How does an antibody grip a surface where valines and prolines lie among charged side chains and exposed backbone? This site on a Zn-ribbon domain-containing OB-fold protein from Actinomadura madurae poses that problem: a binder must cover nonpolar patches without leaving nearby polar groups short of partners.

Target: MSGRARLSSYVINHVPAPGYAGDVPYVIAIVQLDEGPRMITNLVDVPPDPRALPLDLPLELVIEPRGDQALPLFRPVPEARP

Starting antibody Fv: VH: EVQLEQSGAELMKPGASVKISCKATGYQSTTQFIEWIKQRPGHSLEWIGEINLVNTRKYYNEKVKGKVTFTADASSNTAYMQLSSLTSEDSAVYYCARPGTPYDYWGQGTTLTVSS VL: DIELTQSPATLSVTPGDSVSLSCRASQSVSLYFHWYQQKSHESPRLLIKYAQSSLSGIPSRFSGSGSGTDFTLSINSVETEDFGVYFCQQKFGFHDTFGGGTKLDIK

Co-folded model of the target and the binder:
Amino acid sequence: MSGRARLSSYVINHVPAPGYAGDVPYVIAIVQLDEGPRMITNLVDVPPDPRALPLDLPLELVIEPRGDQALPLFRPVPEARP
Amino acid sequence: EVQLEQSGAELMKPGASVKISCKATGYQSTTQFIEWIKQRPGHSLEWIGEINLVNTRKYYNEKVKGKVTFTADASSNTAYMQLSSLTSEDSAVYYCARPGTPYDYWGQGTTLTVSS
Amino acid sequence: DIELTQSPATLSVTPGDSVSLSCRASQSVSLYFHWYQQKSHESPRLLIKYAQSSLSGIPSRFSGSGSGTDFTLSINSVETEDFGVYFCQQKFGFHDTFGGGTKLDIK
Repeated sequence: MSGRARLSSYVINHVPAPGYAGDVPYVIAIVQLDEGPRMITNLVDVPPDPRALPLDLPLELVIEPRGDQALPLFRPVPEARP
Repeated sequence: EVQLEQSGAELMKPGASVKISCKATGYQSTTQFIEWIKQRPGHSLEWIGEINLVNTRKYYNEKVKGKVTFTADASSNTAYMQLSSLTSEDSAVYYCARPGTPYDYWGQGTTLTVSS
Repeated sequence: DIELTQSPATLSVTPGDSVSLSCRASQSVSLYFHWYQQKSHESPRLLIKYAQSSLSGIPSRFSGSGSGTDFTLSINSVETEDFGVYFCQQKFGFHDTFGGGTKLDIK
């Protein structure tokens, strides 16, 4: 996978889901992978604010270790930050 | 607990090159991104750039193009920053930092002194 | 480059005082804005991310506000451990920039 995607849709969650250990608010997103599939994931390195989350925002993959798993998260590519 | 361990202090002559390392160790030691920051004595912090350790994409501050080269060894979770054609203006403390979730891990700093 | 201008350059306070540190950007950086503390002989420490978001492990007396071009770090009831230099950072543009710093001296 190229590690590139575009923002399809999102929600900003102000109340942590059960088992979520990170800071609130946080962003849950559907991302459109360059390879074609969509996936649900979290965005990182972005303000959790609609002003920073336009449709088709270019994203790049961030691999986050969680226990014995590695989670595919996404962040805005630096040059495309709105 | 994640640690970013940087190589030791360097004393260099003008015109030389130096390579500073930053190794991620400890709990959750896999780090995808490393940022580099310069701080001259009595000056603010200056962002140098970022390297992606997984795919080797690099983002440089335009002011450092031709001066700085990032490389990485993913198998050892180590990022490298090479500075070339050293001058006294390169004398500084250089930090590496882990971005993304939040910038709460910084290396201890590597002091570079360039003197004739 | 997006320039960040911090004011004041130095601020001397008595423990227990409440203070505000200002940072102004030369153009909008939206909320891609962070505050750091650097104590003598230490690496910087992230205090506030995205202008306003608190961090676990940072005392609640630190808070941030603002968006766009004008940002404020507030410290309610300064403690002796708070002295040091405070830097602002923007991550909106192609590359990051930092402000010149505000030195907080404890009287």

All structures and binding outcomes here are computed predictions, not measurements. H: and L: mark the binder's heavy and light chains, and unprefixed residues belong to the target. Numbering is sequential along each chain. The baseline is the best design so far.

## Trial 1

Q: How does H:Gln32 to Phe compare with the starting design?

A: It probably matches it and is not kept. In CDR-H1, glutamine hydrogen-bonds to the backbone of Leu61 and Ile63 and rests against Val62. Phenylalanine only grazes Ile63. The contacts do not explain why this loss is tolerated.

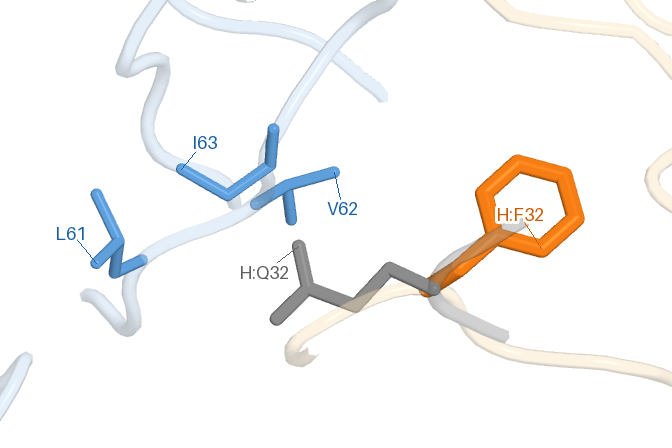
H:Gln32 to Phe, with the old side chain gray, the new one orange, and target Leu61, Val62 and Ile63 blue. Only one of the repeated predictions is pictured each time, with dashes for its possible hydrogen bonds; some don't hold up in repeat predictions, and the text doesn't count them.

## Trial 2

Q: Are H:Thr30 to Leu and H:Thr101 to Ser together deleterious?

A: No, the pair is predicted to be advantageous, and both enter the baseline. Leucine in CDR-H1 packs against Pro65, which threonine only brushed. In CDR-H3, serine gives up threonine's contact with Val44 and lightly touches Asp45. Better nonpolar coverage of the proline may contribute, but neither substitution is tested alone.

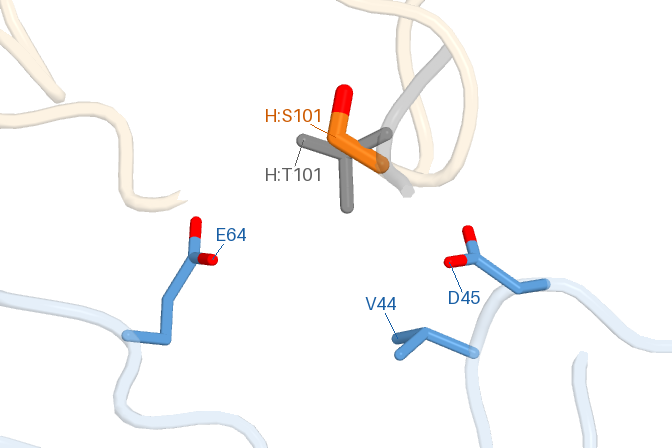
H:Thr101 to Ser, with target Val44, Asp45 and Glu64.

## Trial 3

Q: Plainly, does L:Leu31 to Val help or harm?

A: It greatly harms predicted binding and is discarded. This CDR-L1 leucine lies against Pro47 and Asp49. With valine, the complex cannot be modelled reliably. The shorter, beta-branched side chain may fit this loop poorly, though no dependable structure supports that inference.

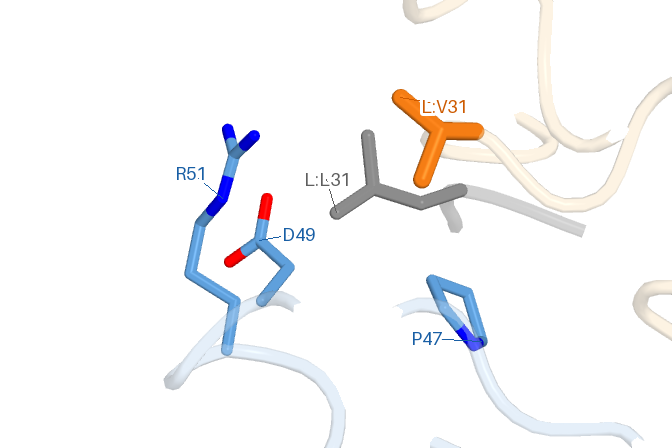
L:Leu31 to Val, with target Pro47, Asp49 and Arg51.

## Trial 4

Q: Tighter or looser binding after H:Phe33 to Arg?

A: Neither, by prediction, so phenylalanine stays. Its ring in CDR-H1 contacts Val62 and Arg75. Arginine instead forms a salt bridge with Asp45 while bringing positive charge near Arg75. The attraction may offset the repulsion and lost packing.

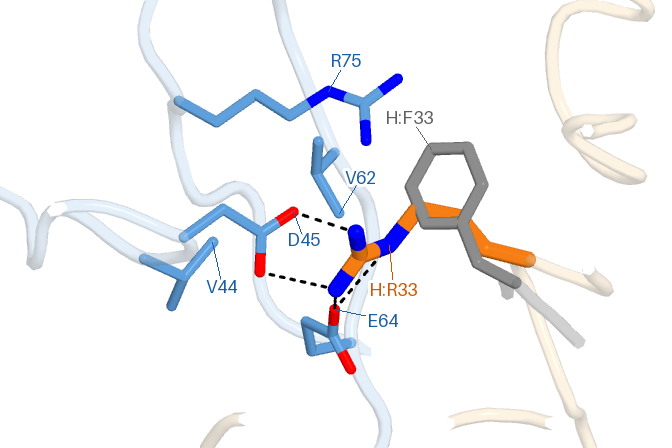
H:Phe33 to Arg, with target Asp45, Val62 and Arg75.

## Trial 5

Q: How does H:Gly100 to Ser fare against the baseline?

A: It probably performs alike, and glycine remains. Either residue in this CDR-H3 position only skims Asp45, so the added hydroxyl appears to find no useful target partner.

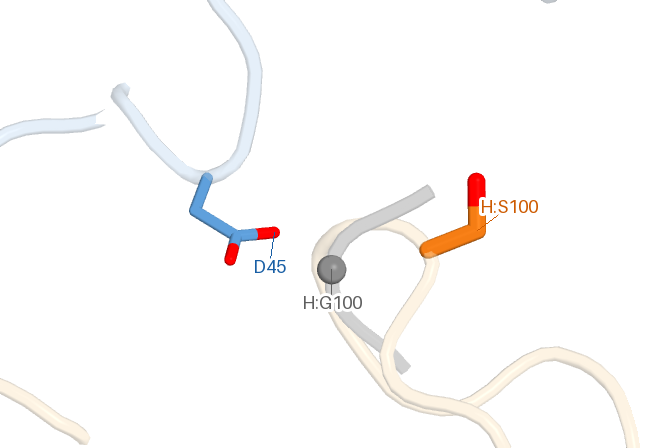
H:Gly100 to Ser, with target Asp45.

## Trial 6

Q: Is H:Leu30 to Ile deleterious to binding?

A: No, it is computed to be neutral, and leucine stays. Both isomers sit against Pro65, suggesting that this nonpolar contact is indifferent to where the side chain branches.

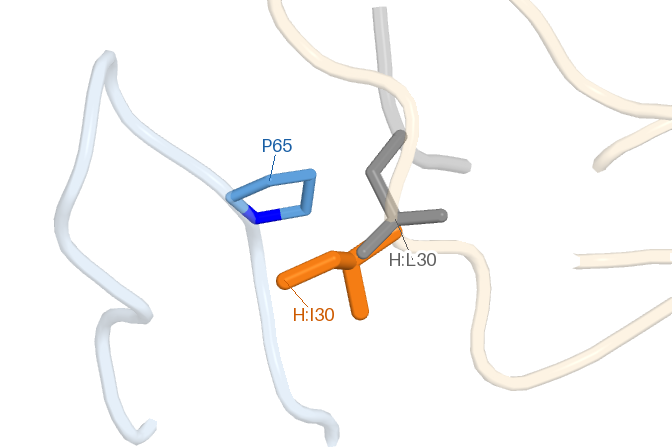
H:Leu30 to Ile, with target Pro65.

## Trial 7

Q: Do H:Arg98 to His and L:Gly93 to Tyr together help or harm?

A: They harm modelled binding, and neither is kept. Neither residue at H:98, in CDR-H3, contacts the target steadily. In CDR-L3, tyrosine packs against Pro82, whereas glycine grazed Arg81.

Elsewhere, Arg81 gains a salt bridge with L:Asp96, but it also comes near the positive L:Lys91 and loses packing with L:Tyr32 and L:Phe92. H:Leu30 loses its packing against Pro65. These shifts may outweigh the gains, but neither substitution can be singled out.

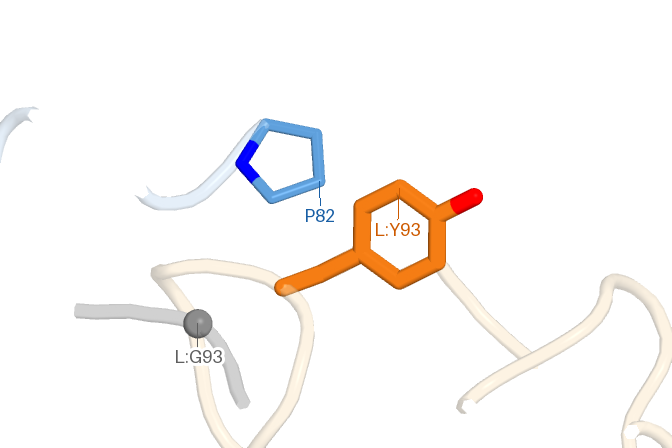
L:Gly93 to Tyr, with target Pro82.

## Trial 8

Q: Tighter or looser after H:Asn55 to Leu with H:Pro102 to Arg?

A: Neither is expected, so the baseline stands. Leucine in CDR-H2 brushes Ser2, where asparagine had no consistent contact. In CDR-H3, proline's faint touch on Asp23 gives way to arginine packing against Tyr20 and pairing with Glu64. Repulsion from nearby Arg66 may cancel that benefit.

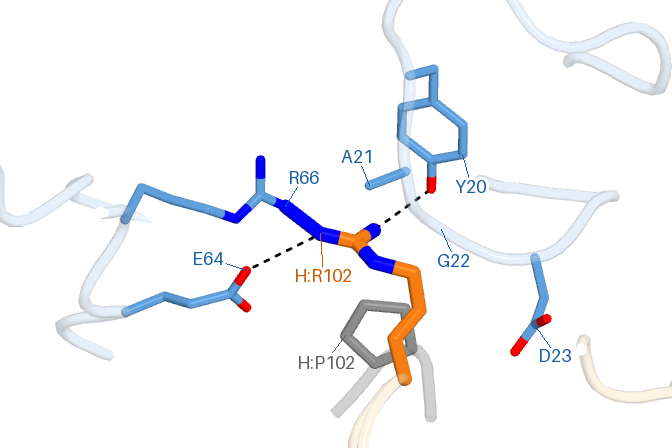
H:Pro102 to Arg, with target Tyr20, Asp23, Glu64 and Arg66.

## Trial 9

Q: How does H:Gly100 to Val compare with the baseline?

A: It probably matches it and is set aside. Valine loses glycine's marginal contact with Asp45. Elsewhere, the L:Gly93 backbone gains a hydrogen bond to Arg81 while H:Leu30 stops packing against Pro65, perhaps an even trade.

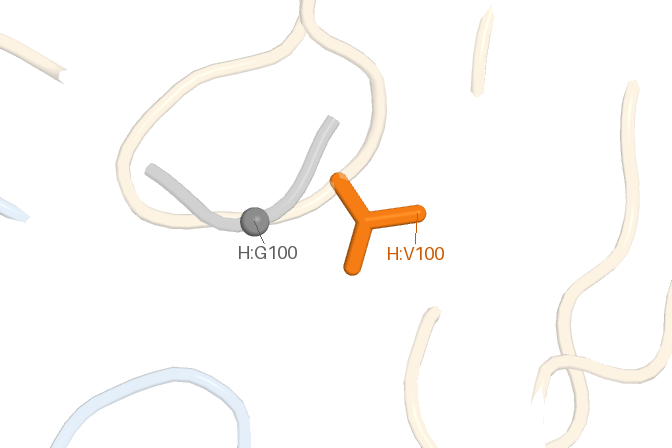
H:Gly100 to Val, with the old binder laid onto the new pose and no target residue close enough to draw.

## Trial 10

Q: Is L:Ser30 to Asn deleterious?

A: No, it brings a large predicted advantage and joins the baseline. Serine in CDR-L1 hydrogen-bonds to the backbone of Pro82, the last residue of the target sequence. Asparagine bonds instead to the backbone of Arg51, in a helix. Its longer amide may reach a steadier anchor than the chain end offers. The gain comes despite H:Leu30 losing its packing against Pro65.

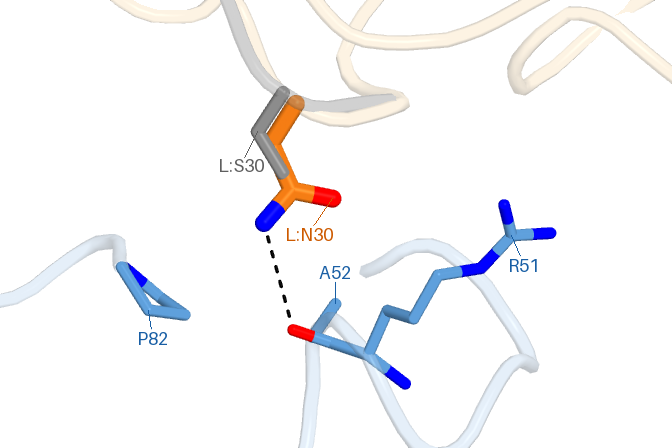
L:Ser30 to Asn, with target Arg51, Ala52 and Pro82.

## Trial 11

Q: Plainly, do L:Leu31 to Gln and L:Ser56 to Lys help or harm?

A: Together they severely harm predicted binding, and both are dropped. Glutamine retains leucine's contacts with Pro47 and Asp49. In CDR-L2, serine merely grazed Asp23, while lysine hydrogen-bonds to the Ala21 backbone and, through its own backbone, to Asp23.

However, L:Asn30 loses its bond to Arg51, and L:Phe92 no longer packs against Arg81. Given the valine result, replacing leucine is a plausible cause, but this pair does not isolate it.

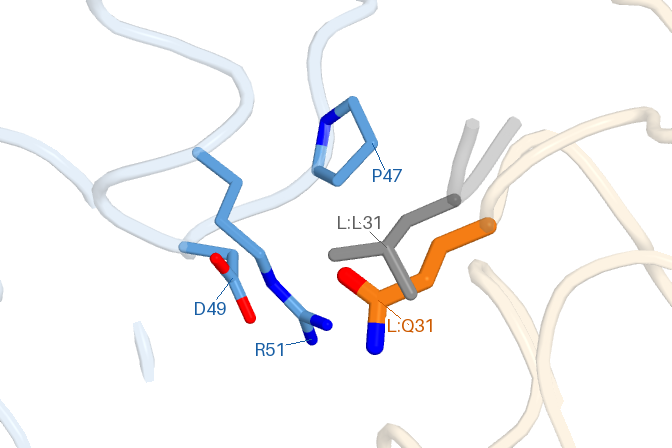
L:Leu31 to Gln, with target Pro47, Asp49 and Arg51.

## Trial 12

Q: Tighter or looser after L:Ser53 to Asn?

A: Tighter, as modelled, and the substitution is carried forward. Both residues in this CDR-L2 position only brush Pro25 and Pro48, so local contacts do not explain the gain. The differences appear in CDR-H3, where H:Arg98 forms a salt bridge with Asp45 and H:Ser101 hydrogen-bonds to that residue's side chain and backbone. Asparagine may act indirectly by shifting how the antibody sits.

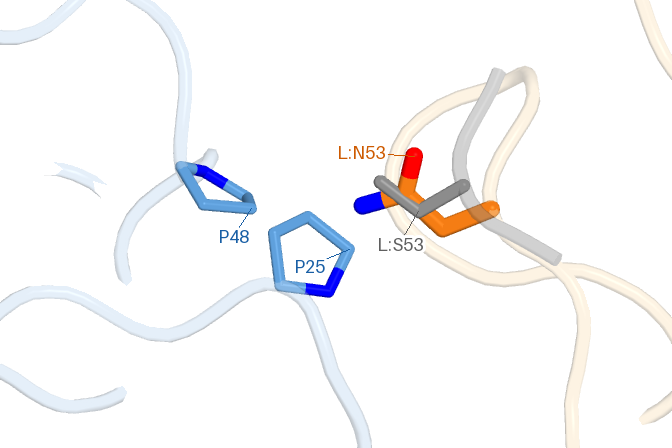
L:Ser53 to Asn, with target Pro25 and Pro48.

## Trial 13

Q: How does L:Asn30 to Ile fare against the baseline?

A: It probably underperforms by a wide margin, so asparagine stays. Isoleucine packs against Arg51 and Pro82, but its side chain cannot hydrogen-bond to the Arg51 backbone. Asp45 loses its salt bridge with H:Arg98 and its backbone bond with H:Ser101, and H:Gln32 loses packing against Ile63.

A salt bridge from H:Arg57 to Glu60 and contact between L:Tyr32 and Ala52 appear but do not compensate. The polar anchor at L:30 may help position the whole interface.

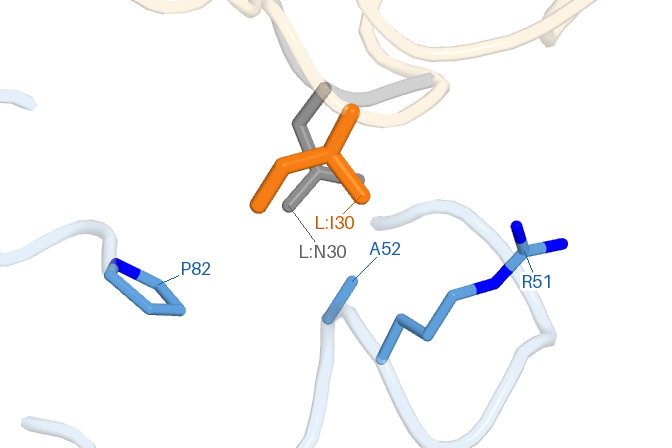
L:Asn30 to Ile, with target Arg51, Ala52 and Pro82.

## Trial 14

Q: Is L:Leu55 to Val deleterious?

A: No, it is predicted to be neutral, and the baseline is unchanged. Both side chains in CDR-L2 scarcely reach Asp23. Asp45 again loses the H:Arg98 salt bridge and its backbone bond with H:Ser101, while H:Tyr103 stops packing against Gly22. Those contacts therefore seem not to decide the outcome by themselves.

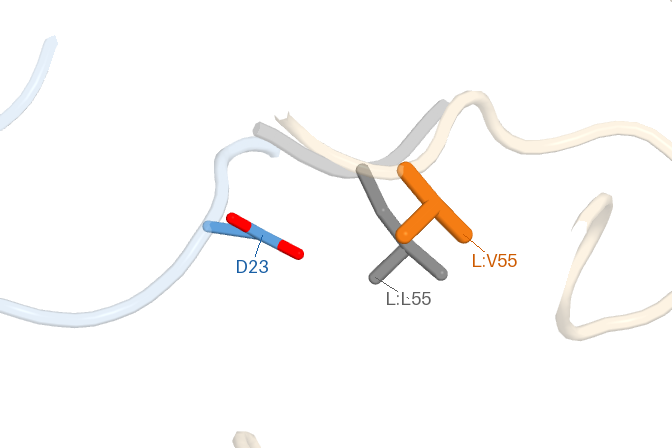
L:Leu55 to Val, with target Asp23.

## Trial 15

Q: Do L:Asn30 to Ile and L:Lys91 to Arg together help or harm?

A: They greatly harm computed binding and are rejected. Isoleucine again replaces the Arg51 hydrogen bond with packing. Arginine in CDR-L3 preserves the bond from lysine's backbone to Arg81 but places its charge near Arg75 and Arg81.

The Asp45 and Ile63 losses of trial 13 recur, although H:Tyr59 gains contact with Pro78, and L:Tyr32 with Ala52 and Pro82. Isoleucine alone was already very damaging, so arginine provides no rescue, but its own cost is unknown.

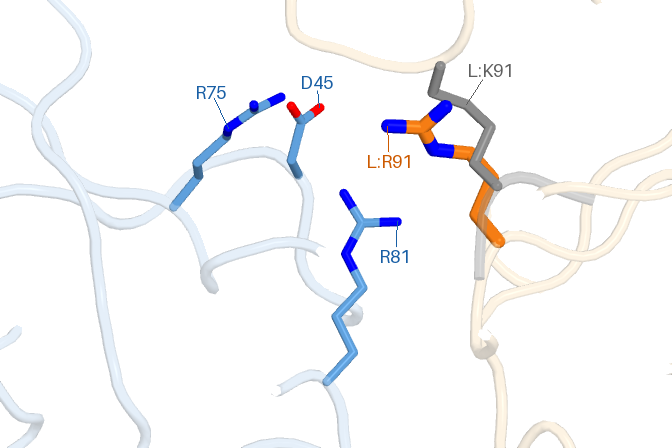
L:Lys91 to Arg, with target Asp45, Arg75 and Arg81.

## The resulting design

The best design, from trial 12, carries H:Thr30 to Leu, H:Thr101 to Ser, L:Ser30 to Asn and L:Ser53 to Asn. It is predicted to bind far better than the start, with a confidently modelled interface.

Final sequence: VH: EVQLEQSGAELMKPGASVKISCKATGYQSLTQFIEWIKQRPGHSLEWIGEINLVNTRKYYNEKVKGKVTFTADASSNTAYMQLSSLTSEDSAVYYCARPGSPYDYWGQGTTLTVSS VL: DIELTQSPATLSVTPGDSVSLSCRASQSVNLYFHWYQQKSHESPRLLIKYAQNSLSGIPSRFSGSGSGTDFTLSINSVETEDFGVYFCQQKFGFHDTFGGGTKLDIK

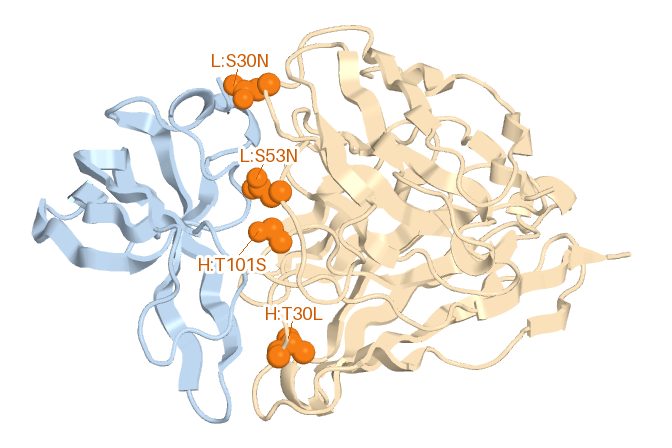
The final complex, with the target pale blue, the binder pale orange, and side chains that differ from the start as orange spheres.

## What this target wants

The predictions most clearly favor two CDR-L1 residues: asparagine at L:30 to bond with the Arg51 backbone, and leucine at L:31 to cover Pro47 and Asp49. Around them, the aromatic L:Tyr32 and L:Tyr50 cover Val46 and Pro47, L:Phe92 meets Arg81 and Pro82, and salt bridges join L:Lys49 to Asp23 and H:Glu50 to Arg75. These supporting positions are never varied, so their importance is inferred from structure alone.

The predictions also favor asparagine at L:53, and leucine at H:30 together with serine at H:101, whose small polar side chain ends up against Asp45. Isoleucine serves about equally at H:30, and the replacements tried at H:32, H:33, H:100 and L:55 make little difference.

They disfavor trading the L:30 hydrogen bond for nonpolar bulk, shortening L:Leu31 or possibly making it polar, and combining histidine at H:98 with tyrosine at L:93. Arginines introduced near the target's own arginines bring no predicted gain, even when they add a salt bridge.